The target is the epoxide hydrolase EphG from Actinomycetes.

Target sequence: MTEDSTLAVRDAVLGLWQALSRRDWDTVKTFLSDDCLYVDMPVPALAARGPDNILKRLKIGLEPLAGYENHDGLLVSDGPNVMYEHSETWTFRTGEQGVLRFVTVHKVIDGKVTLWKDYWDMASLTSFAPPNHFEGLENVDTSWIFDATGVI

Starting minibinder sequence: SVYEDKMAVFKFMLQLLIKKVLSDIEKSPSSKNKEAIIKQAEKVYKALAKQFNVTKKELDEMVKKILSEL

This is the structural model for those sequences.
């Protein structure tokens, strides 16, 4: 892996997360390969494959928020592989706010993210999320769901 | 409460899985395929319940509740 290739890998990951922090969905989509796999590692049965499905998944969590901001931590790479420590501040419309902490593993090929594995404690969301946040989601589109259990 | 918050998150994830399973069953070409889908779904539900420390009784009650709401 050349120095220019290493910078391109880092640029793709940081660019993706900067766009996501703005909830700039069109720009987020441009960083994702056609076959990109997104997985919440605690629940691999609820993964998403491909940019359109990944956006559908991300919007479930993020579009209802009054505020969302991603914060960079450590980023290390080895060839196409990136381990990216970061945190997210979520602000609900009813005013509750909290911080979620992640390590994300990415793979970057030809300037596009092909793998997106989020390692986080999903139950920690319960420490600050209002109970009724999840009750309004009964008509959520489920066509995006990909079961990654056997693949990941 | 911590218990209520856990169950709300668990219910949301289980709702997504159940709706996906029902859609897959509706599209399935045969009763053998439907049986395979159901068998796989039960394995996934049990794995999810284990991750959230949800008992089998709680899982069964939640599945019933979700199905009654569809």
């Amino acid at each position: 892996m050349t120095e220019d290739s290493t910078l391109a890998v880092r640029d793709a990951v940081l660019g993706l997360w900067q766009a996501l922090s703005r909830r700039d969905w069109d720009t987020v989509k441009t960083f994702l390969s056609d076959d990109c796999l997104y997985v919440d590692m605690p629940v691999p049965a609820l993964a998403a494959r491909g940019p359109d499905n990944i956006l559908k998944r991300l919007k479930i969590g993020l579009e209802p928020l009054a505020g969302y901001e991603n914060h960079d931590g450590l980023l290390v790479s080895d060839g196409p592989n990136v381990m990216y420590e970061h945190s997210e501040t979520w602000t609900f419309r009813t005013g509750e706010q909290g911080v979620l902490r992640f390590v994300t593993v990415h793979k970057v090929i030809d300037g596009k993210v092909t793998l997106w594995k989020d390692y986080w404690d999903m139950a920690s969301l319960t420490s600050f999320a209002p109970p009724n946040h999840f009750e309004g989601l009964e008509n959520v589109d489920t066509s995006w769901i990909f079961d990654a259990t056997g693949v990941i | 409460s911590v218990y209520e918050d856990k169950m709300a998150v668990f219910k949301f994830m289980l709702q997504l899985l159940i709706k996906k399973v029902l859609s897959d069953i509706e599209k399935s070409p045969s009763s053998k395929n439907k049986e395979a889908i159901i068998k796989q779904a039960e394995k996934v539900y049990k794995a999810l319940a284990k991750q959230f420390n949800v008992t089998k009784k709680e899982l069964d009650e939640m599945v019933k509740k979700i199905l009654s709401e569809l």

Every structure and every effect on binding described here comes from a computer prediction, not from a measurement.

## Position 19

With tyrosine in place of its Lys19, does the binder hold the target more tightly or less? Less tightly, by prediction. The lysine hydrogen-bonds to the backbone of target Glu138 and Val140 and rests against Thr142. The mutant cannot be placed on the target with confidence, so we can only suspect that losing those bonds matters. The starting design remains the parent, our name for the best design so far, which only an improved mutant replaces.

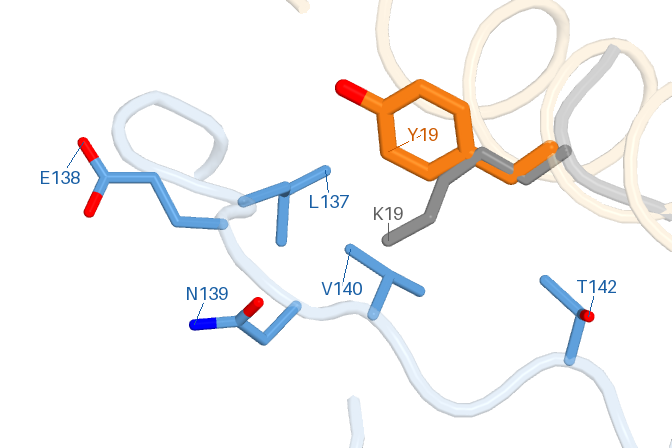
Tyrosine (orange) in place of Lys19 (gray), with target Glu138, Val140 and Thr142 in blue. Only one of the repeated predictions is pictured each time, with dashes for its possible hydrogen bonds; only those that persist from model to model count as bonds in the text.

## Position 5

Is histidine in place of Asp5 harmful or helpful to the complex? Neither; the predicted effect is roughly neutral. Histidine keeps the contact with target Thr126, bonds to its backbone and reaches Pro131. Meanwhile binder Lys19 loses its hydrogen bond to target Val140, so gain and loss may cancel.

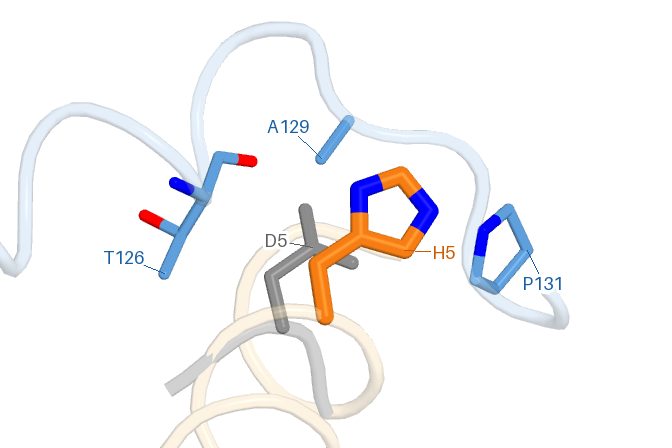
Histidine in place of Asp5, with target Thr126, Ala129 and Pro131.

## Positions 5 and 51

Would threonine in place of Asp5, with glutamate in place of Gln51, be expected to raise or lower binding? Raise it, most likely, and by a lot. Threonine still touches target Thr126 and adds both packing and a backbone hydrogen bond at Ala129. Glu51 stays against target Pro42 but lacks the glutamine's hydrogen bond. Binder Glu4 and Phe52 pick up target Pro131 and Met122 respectively, while binder Val9 leaves Thr126.

A small, uncharged hydrogen-bonding residue plausibly suits the backbone at Ala129, though we cannot divide the credit. Both swaps enter the new parent.

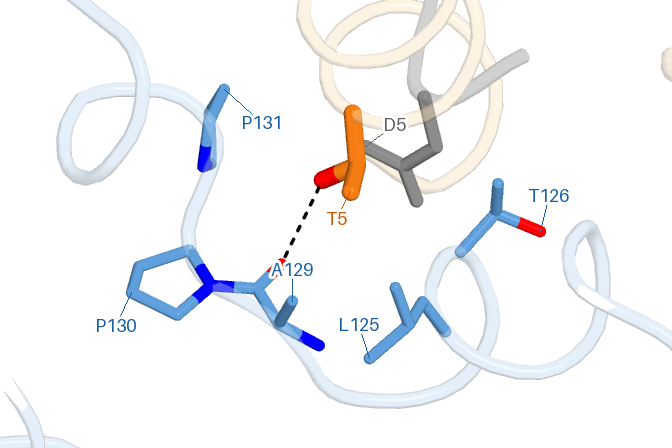
Threonine in place of Asp5, with target Thr126, Ala129 and Pro131.

## Positions 12 and 52

With leucine in place of both Phe12 and Phe52, does the mutant bind better or worse than the parent? Worse, the prediction says. Position 12 keeps target Phe134 and Leu137 but loses Ile60, and position 52 keeps target Met122 but loses Ala123. Thinner packing at two sites may outweigh a new contact between binder Thr5 and target Phe134.

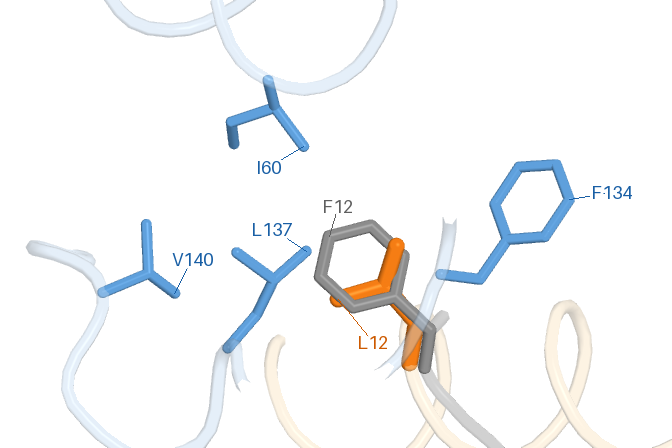
Leucine in place of Phe12, with target Ile60, Phe134 and Leu137.

## Positions 12 and 48

Is valine in place of Phe12, with tryptophan in place of Leu48, harmful or helpful? Harmful, as modelled. Valine falls short of target Ile60. Tryptophan spreads from target Val43 onto Ala45 and Leu46, the very residues that binder Leu17 now loses, and binder Met13 leaves target Met122. Despite some gains elsewhere, the big ring seems to displace a neighbour's packing.

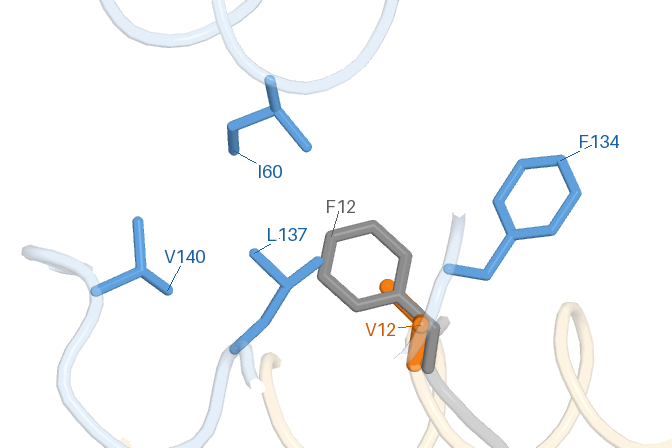
Valine in place of Phe12, with target Ile60, Phe134 and Leu137.

## Positions 8 and 12

Should we expect leucine in place of both Ala8 and Phe12 to raise or lower binding? Lower it, most likely, and sharply. Leu8 meets only target Pro131, as alanine does, while Leu12 retains only Leu137. Binder Met13 and Phe52 lose target Val43 and Met122 respectively. Perhaps extra bulk at position 8 keeps the helix from settling.

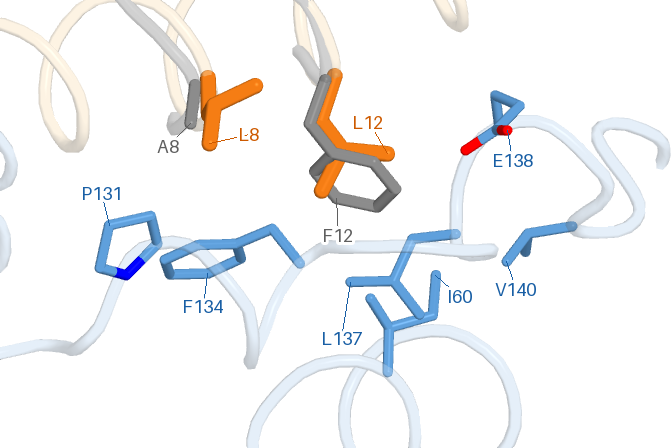
Leucine in place of Ala8 and Phe12, with target Ile60, Pro131, Phe134 and Leu137.

## Positions 6 and 13

Take leucine in place of Lys6 and phenylalanine in place of Met13: better binding, or worse? It is computed to be worse. Position 6 touches target Thr126 either way, and binder Val9 gains target Leu125. But methionine spans target Val43, Leu46 and Met122, whereas the ring misses Val43. A flexible chain may fit this hydrophobic patch more closely.

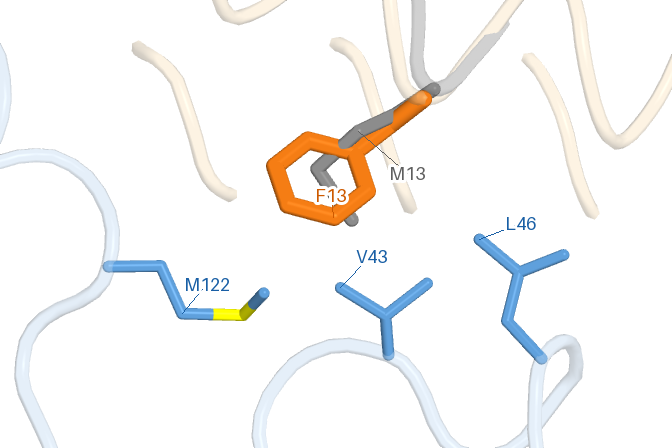
Phenylalanine in place of Met13, with target Val43, Leu46 and Met122.

## Positions 8 and 20

Does tryptophan in place of Ala8, with methionine in place of Lys20, harm or help? The predicted harm is large. The two positions keep their target partners, Pro131 and Ile145, while binder Glu4 loses Pro131. Tryptophan's size buys no new partner, which suggests crowding, although removing the lysine's charge could also contribute.

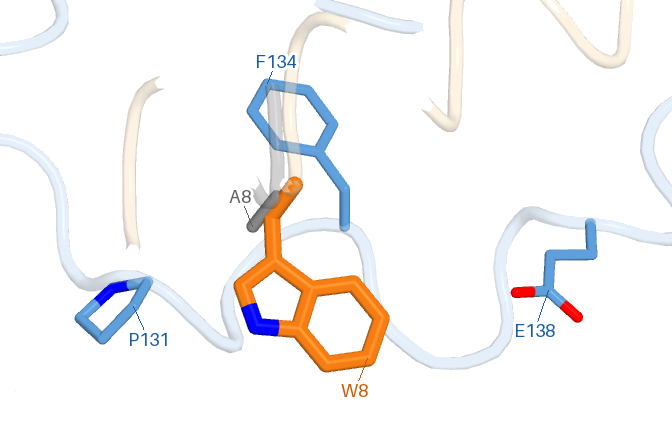
Tryptophan in place of Ala8, with target Pro131, Phe134 and Glu138.

## Positions 5 and 9

Would lysine in place of Thr5 and serine in place of Val9 raise or lower predicted binding? Lower it, most likely. Lysine touches target Pro131 but gives up Thr126 and Ala129, hydrogen bond included. Where valine packs against target Phe134, serine only grazes it and Thr126. Binder Glu4 and Met13 also shed contacts, and either swap could be responsible.

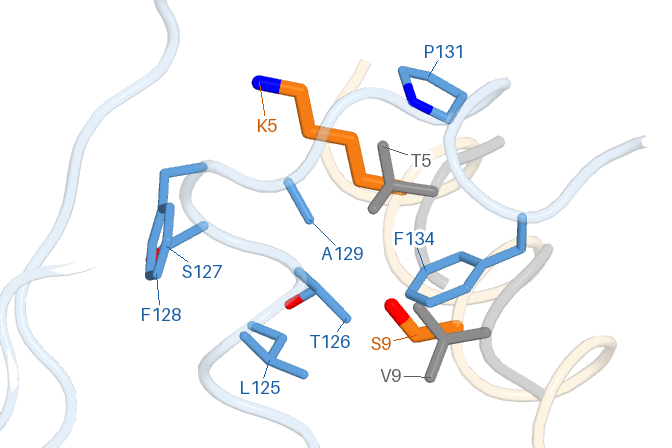
Lysine in place of Thr5 and serine in place of Val9, with target Thr126, Ala129, Pro131 and Phe134.

## Positions 6 and 15

Does the mutant with arginine in place of Lys6 and threonine in place of Gln15 bind better or worse than the parent? Neither; predicted binding looks about equal. Arginine keeps the positive charge and the contact with target Thr126, and threonine lies against target Glu138 as glutamine does here. The parent stays.

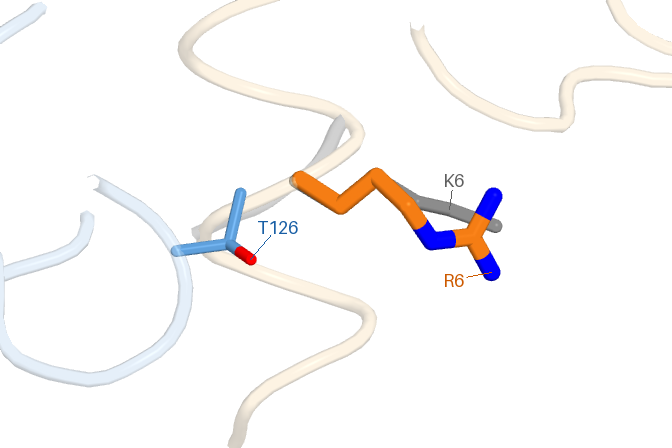
Arginine in place of Lys6, with target Thr126.

## Positions 12 and 51

What about asparagine in place of Phe12 and valine in place of Glu51: harmful or helpful? Neither; they compute as roughly neutral. Valine keeps target Pro42. Asparagine holds target Phe134 but drops Ile60 and Leu137, and binder Lys19 loses its bond to target Glu138 and its contact with Thr142. The contacts do not explain why these losses cost so little.

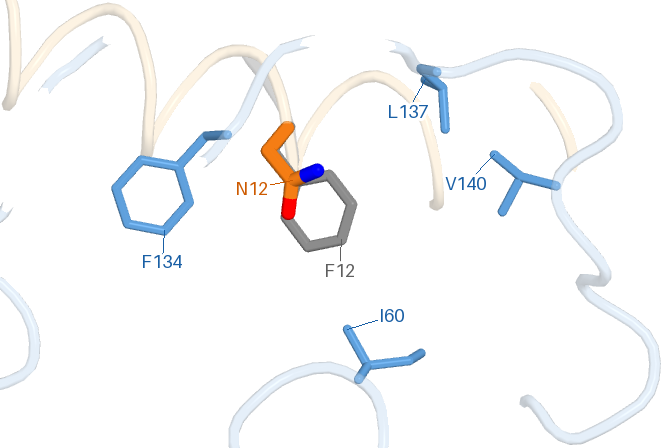
Asparagine in place of Phe12, with target Ile60, Phe134 and Leu137.

## Positions 5 and 11

Would you expect methionine in place of Thr5, with tyrosine in place of Lys11, to raise or lower binding? The prediction is a steep drop. Methionine keeps target Thr126 but loses the packing and hydrogen bond at Ala129. Tyrosine forfeits the lysine's salt bridge to target Glu138 and finds no steady partner. Binder Glu4 and Glu51 lose contacts too. Together these losses probably outweigh a new hydrogen bond from binder Gln40 to target Asp147.

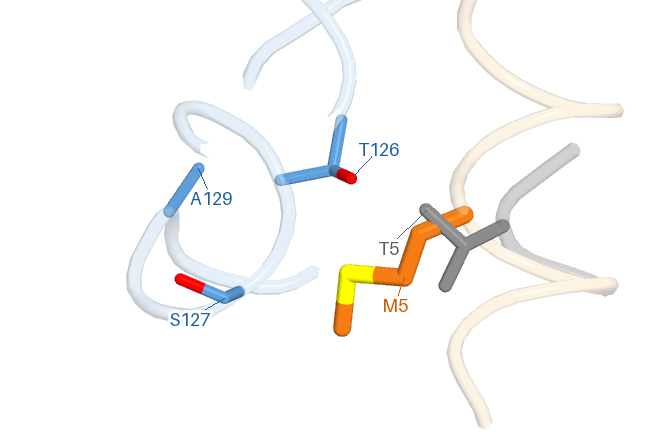
Methionine in place of Thr5, with the parent laid onto the mutant's pose near target Thr126, Ser127 and Ala129.

## Positions 6 and 8

Do tyrosine in place of Lys6 and methionine in place of Ala8 leave us with a better or a worse binder than the parent? Far worse, as modelled. Tyrosine keeps target Thr126, but methionine merely brushes Pro131 and Phe134, where alanine sits against the proline. Binder Glu4 loses Pro131, and binder Thr5 its bond to target Ala129. New contacts form farther along, so bulk at position 8 may be shifting the helix.

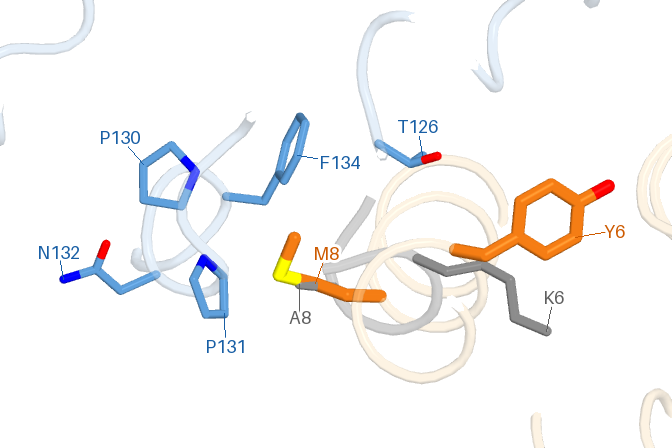
Methionine in place of Ala8 and tyrosine in place of Lys6, with target Thr126, Pro131 and Phe134.

## Positions 12 and 21

Is leucine in place of Phe12, with phenylalanine in place of Val21, harmful or helpful? Helpful, by prediction, and both swaps pass into the new parent. Leucine keeps target Phe134 while losing Ile60 and Leu137. Val21 has no steady target contact, and its replacement only skims target Asp147, to which binder Gln40 now hydrogen-bonds. That bond may help, but it also appears in much poorer mutants, so the contacts leave this gain largely unexplained.

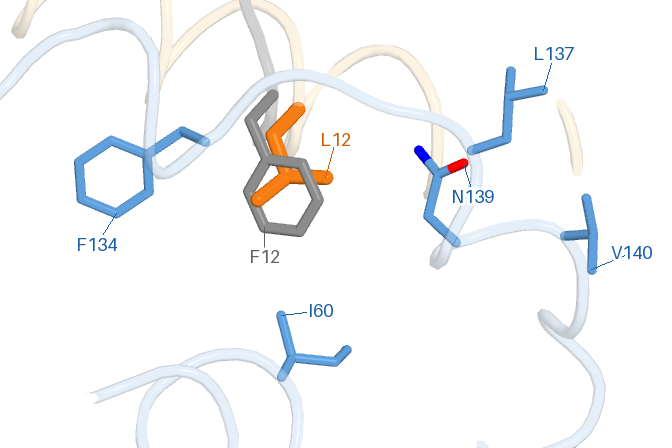
Leucine in place of Phe12, with target Ile60, Phe134 and Leu137.

## Position 13

Would arginine in place of Met13 be expected to raise or lower binding? Lower it, most likely. Arginine keeps target Leu46, loses Val43 and Met122, and brings its positive charge close to target Arg57. This swap stands alone, so the cost belongs to position 13, probably through lost hydrophobic packing and charge repulsion.

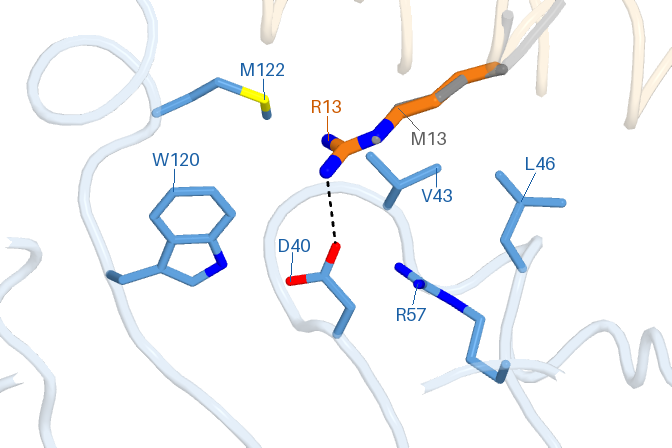
Arginine in place of Met13, with target Val43, Leu46, Arg57 and Met122.

## Positions 8 and 20 again

With isoleucine in place of both Ala8 and Lys20, does the mutant hold the target better or worse than its parent does? It is predicted to be far worse. Position 20 still meets target Ile145. In this parent Ala8 touches target Pro131 and Phe134, but isoleucine keeps only the proline. Binder Glu4 loses Pro131 and binder Thr5 lets go of target Ala129, again suggesting crowding. Binder Glu51 also comes near the like charge of target Asp121.

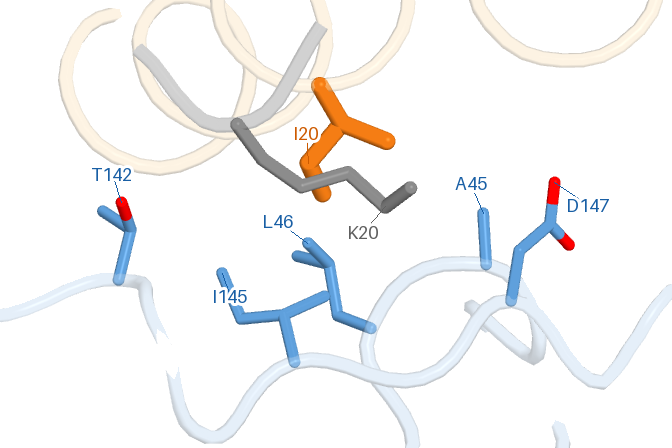
Isoleucine in place of Lys20, with target Thr142, Ile145 and Asp147.

## Position 15

Is threonine in place of Gln15, by itself, harmful or helpful? Helpful, as computed, and this mutant becomes the parent. Glutamine has no steady target contact in this background, whereas threonine rests on target Glu138, as binder Leu16 now does too. Why is the same swap neutral alongside Arg6? In that earlier parent glutamine already touches Glu138, so there may be less to gain, though the arginine could also mask a benefit.

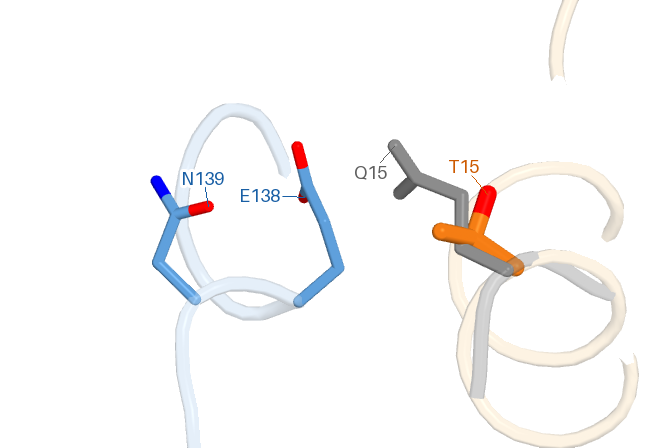
Threonine in place of Gln15, with target Glu138 and Asn139.

## Positions 17 and 51

Should phenylalanine in place of Leu17 and aspartate in place of Glu51 raise or lower binding? A large fall is predicted. Leucine covers target Ala45 and Leu46, but the ring hardly reaches Leu46, and the shorter aspartate scarcely meets target Pro42. Binder Thr5, Met13 and Leu48 lose contacts as well. The pair appears to loosen packing along the target loop from Pro42 to Leu46.

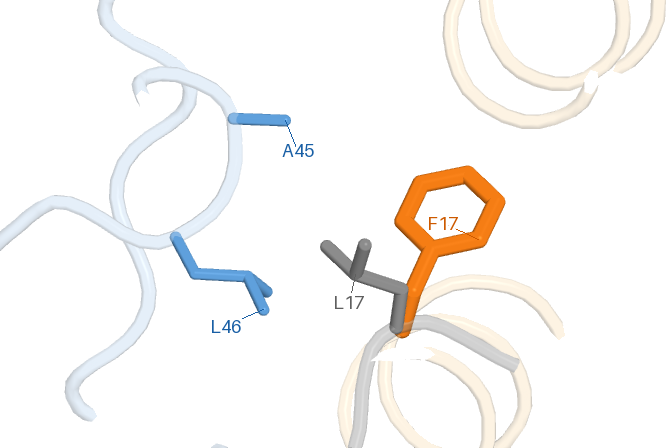
Phenylalanine in place of Leu17, with target Ala45 and Leu46.

## Positions 12 and 40

Does phenylalanine in place of Leu12, with arginine in place of Gln40, give better or worse binding? Worse, by prediction. The ring adds target Ile60, and arginine exchanges a hydrogen bond to target Asp147 for a salt bridge while also bonding to Thr149. Elsewhere binder Lys6 gains target Thr126, but binder Thr5 and Leu16 lose target Pro131 and Glu138 respectively. With so many gains, the contacts do not readily explain the decline, and the parent stays.

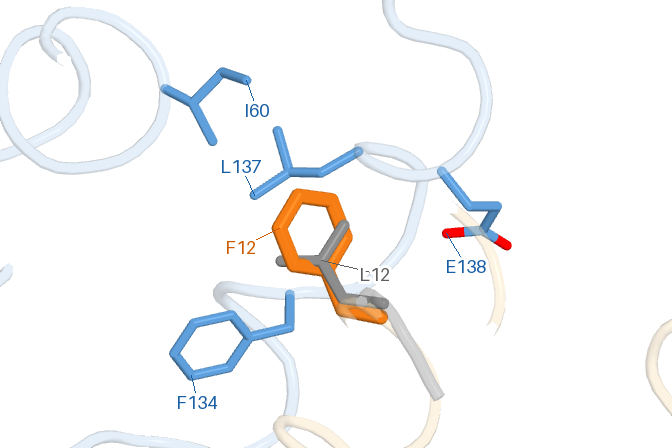
Phenylalanine in place of Leu12, with target Ile60, Phe134, Leu137 and Glu138.

## What does EphG want from a binder?

The best design overall carries Thr5, Leu12, Thr15, Phe21 and Glu51. It has a confidently modelled interface and is predicted to bind far better than the start.

Its sequence: SVYETKMAVFKLMLTLLIKKFLSDIEKSPSSKNKEAIIKQAEKVYKALAKEFNVTKKELDEMVKKILSEL

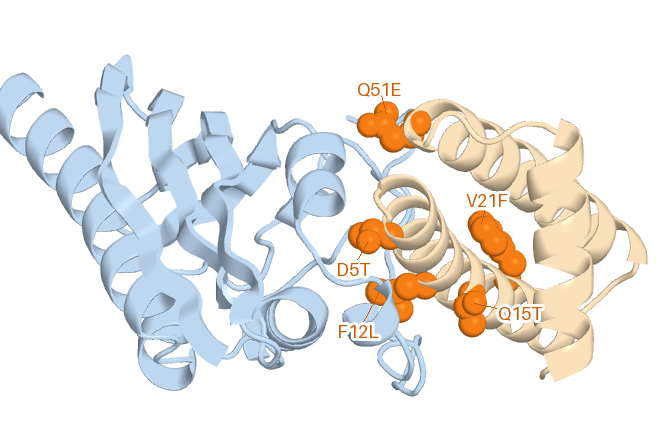
The whole final complex, with the target pale blue, the binder pale orange and side chains that differ from the start as orange spheres.

Early in the binder's first helix, the predictions favor small side chains: threonine at 5, bonding to the backbone of target Ala129, alanine at 8 against Pro131, and valine at 9 against Phe134. Every mutant with a larger residue at 8 fares far worse, though each carries a second swap.

For the target patch of Val43, Ala45, Leu46 and Met122, they favor nonaromatic hydrophobic residues, the binder's Met13, Leu17 and Leu48, flanked by Val44 and Phe52. Mutants with rings at 13, 17 or 48 all fall behind, again in paired swaps, and arginine at 13 is disfavored on its own.

Along the target loop around Glu138, they favor threonine at binder position 15 and a lysine at 19 that bonds to the backbone. Binder Lys20, Gln40 and Glu51 complete the interface at target Ile145, Asp147 and Pro42 respectively. Position 12 is less settled, since leucine comes out ahead only in company with Phe21. Overall, the predictions favor side chains that fit without disturbing their neighbours, and extra contacts alone do not ensure a better design.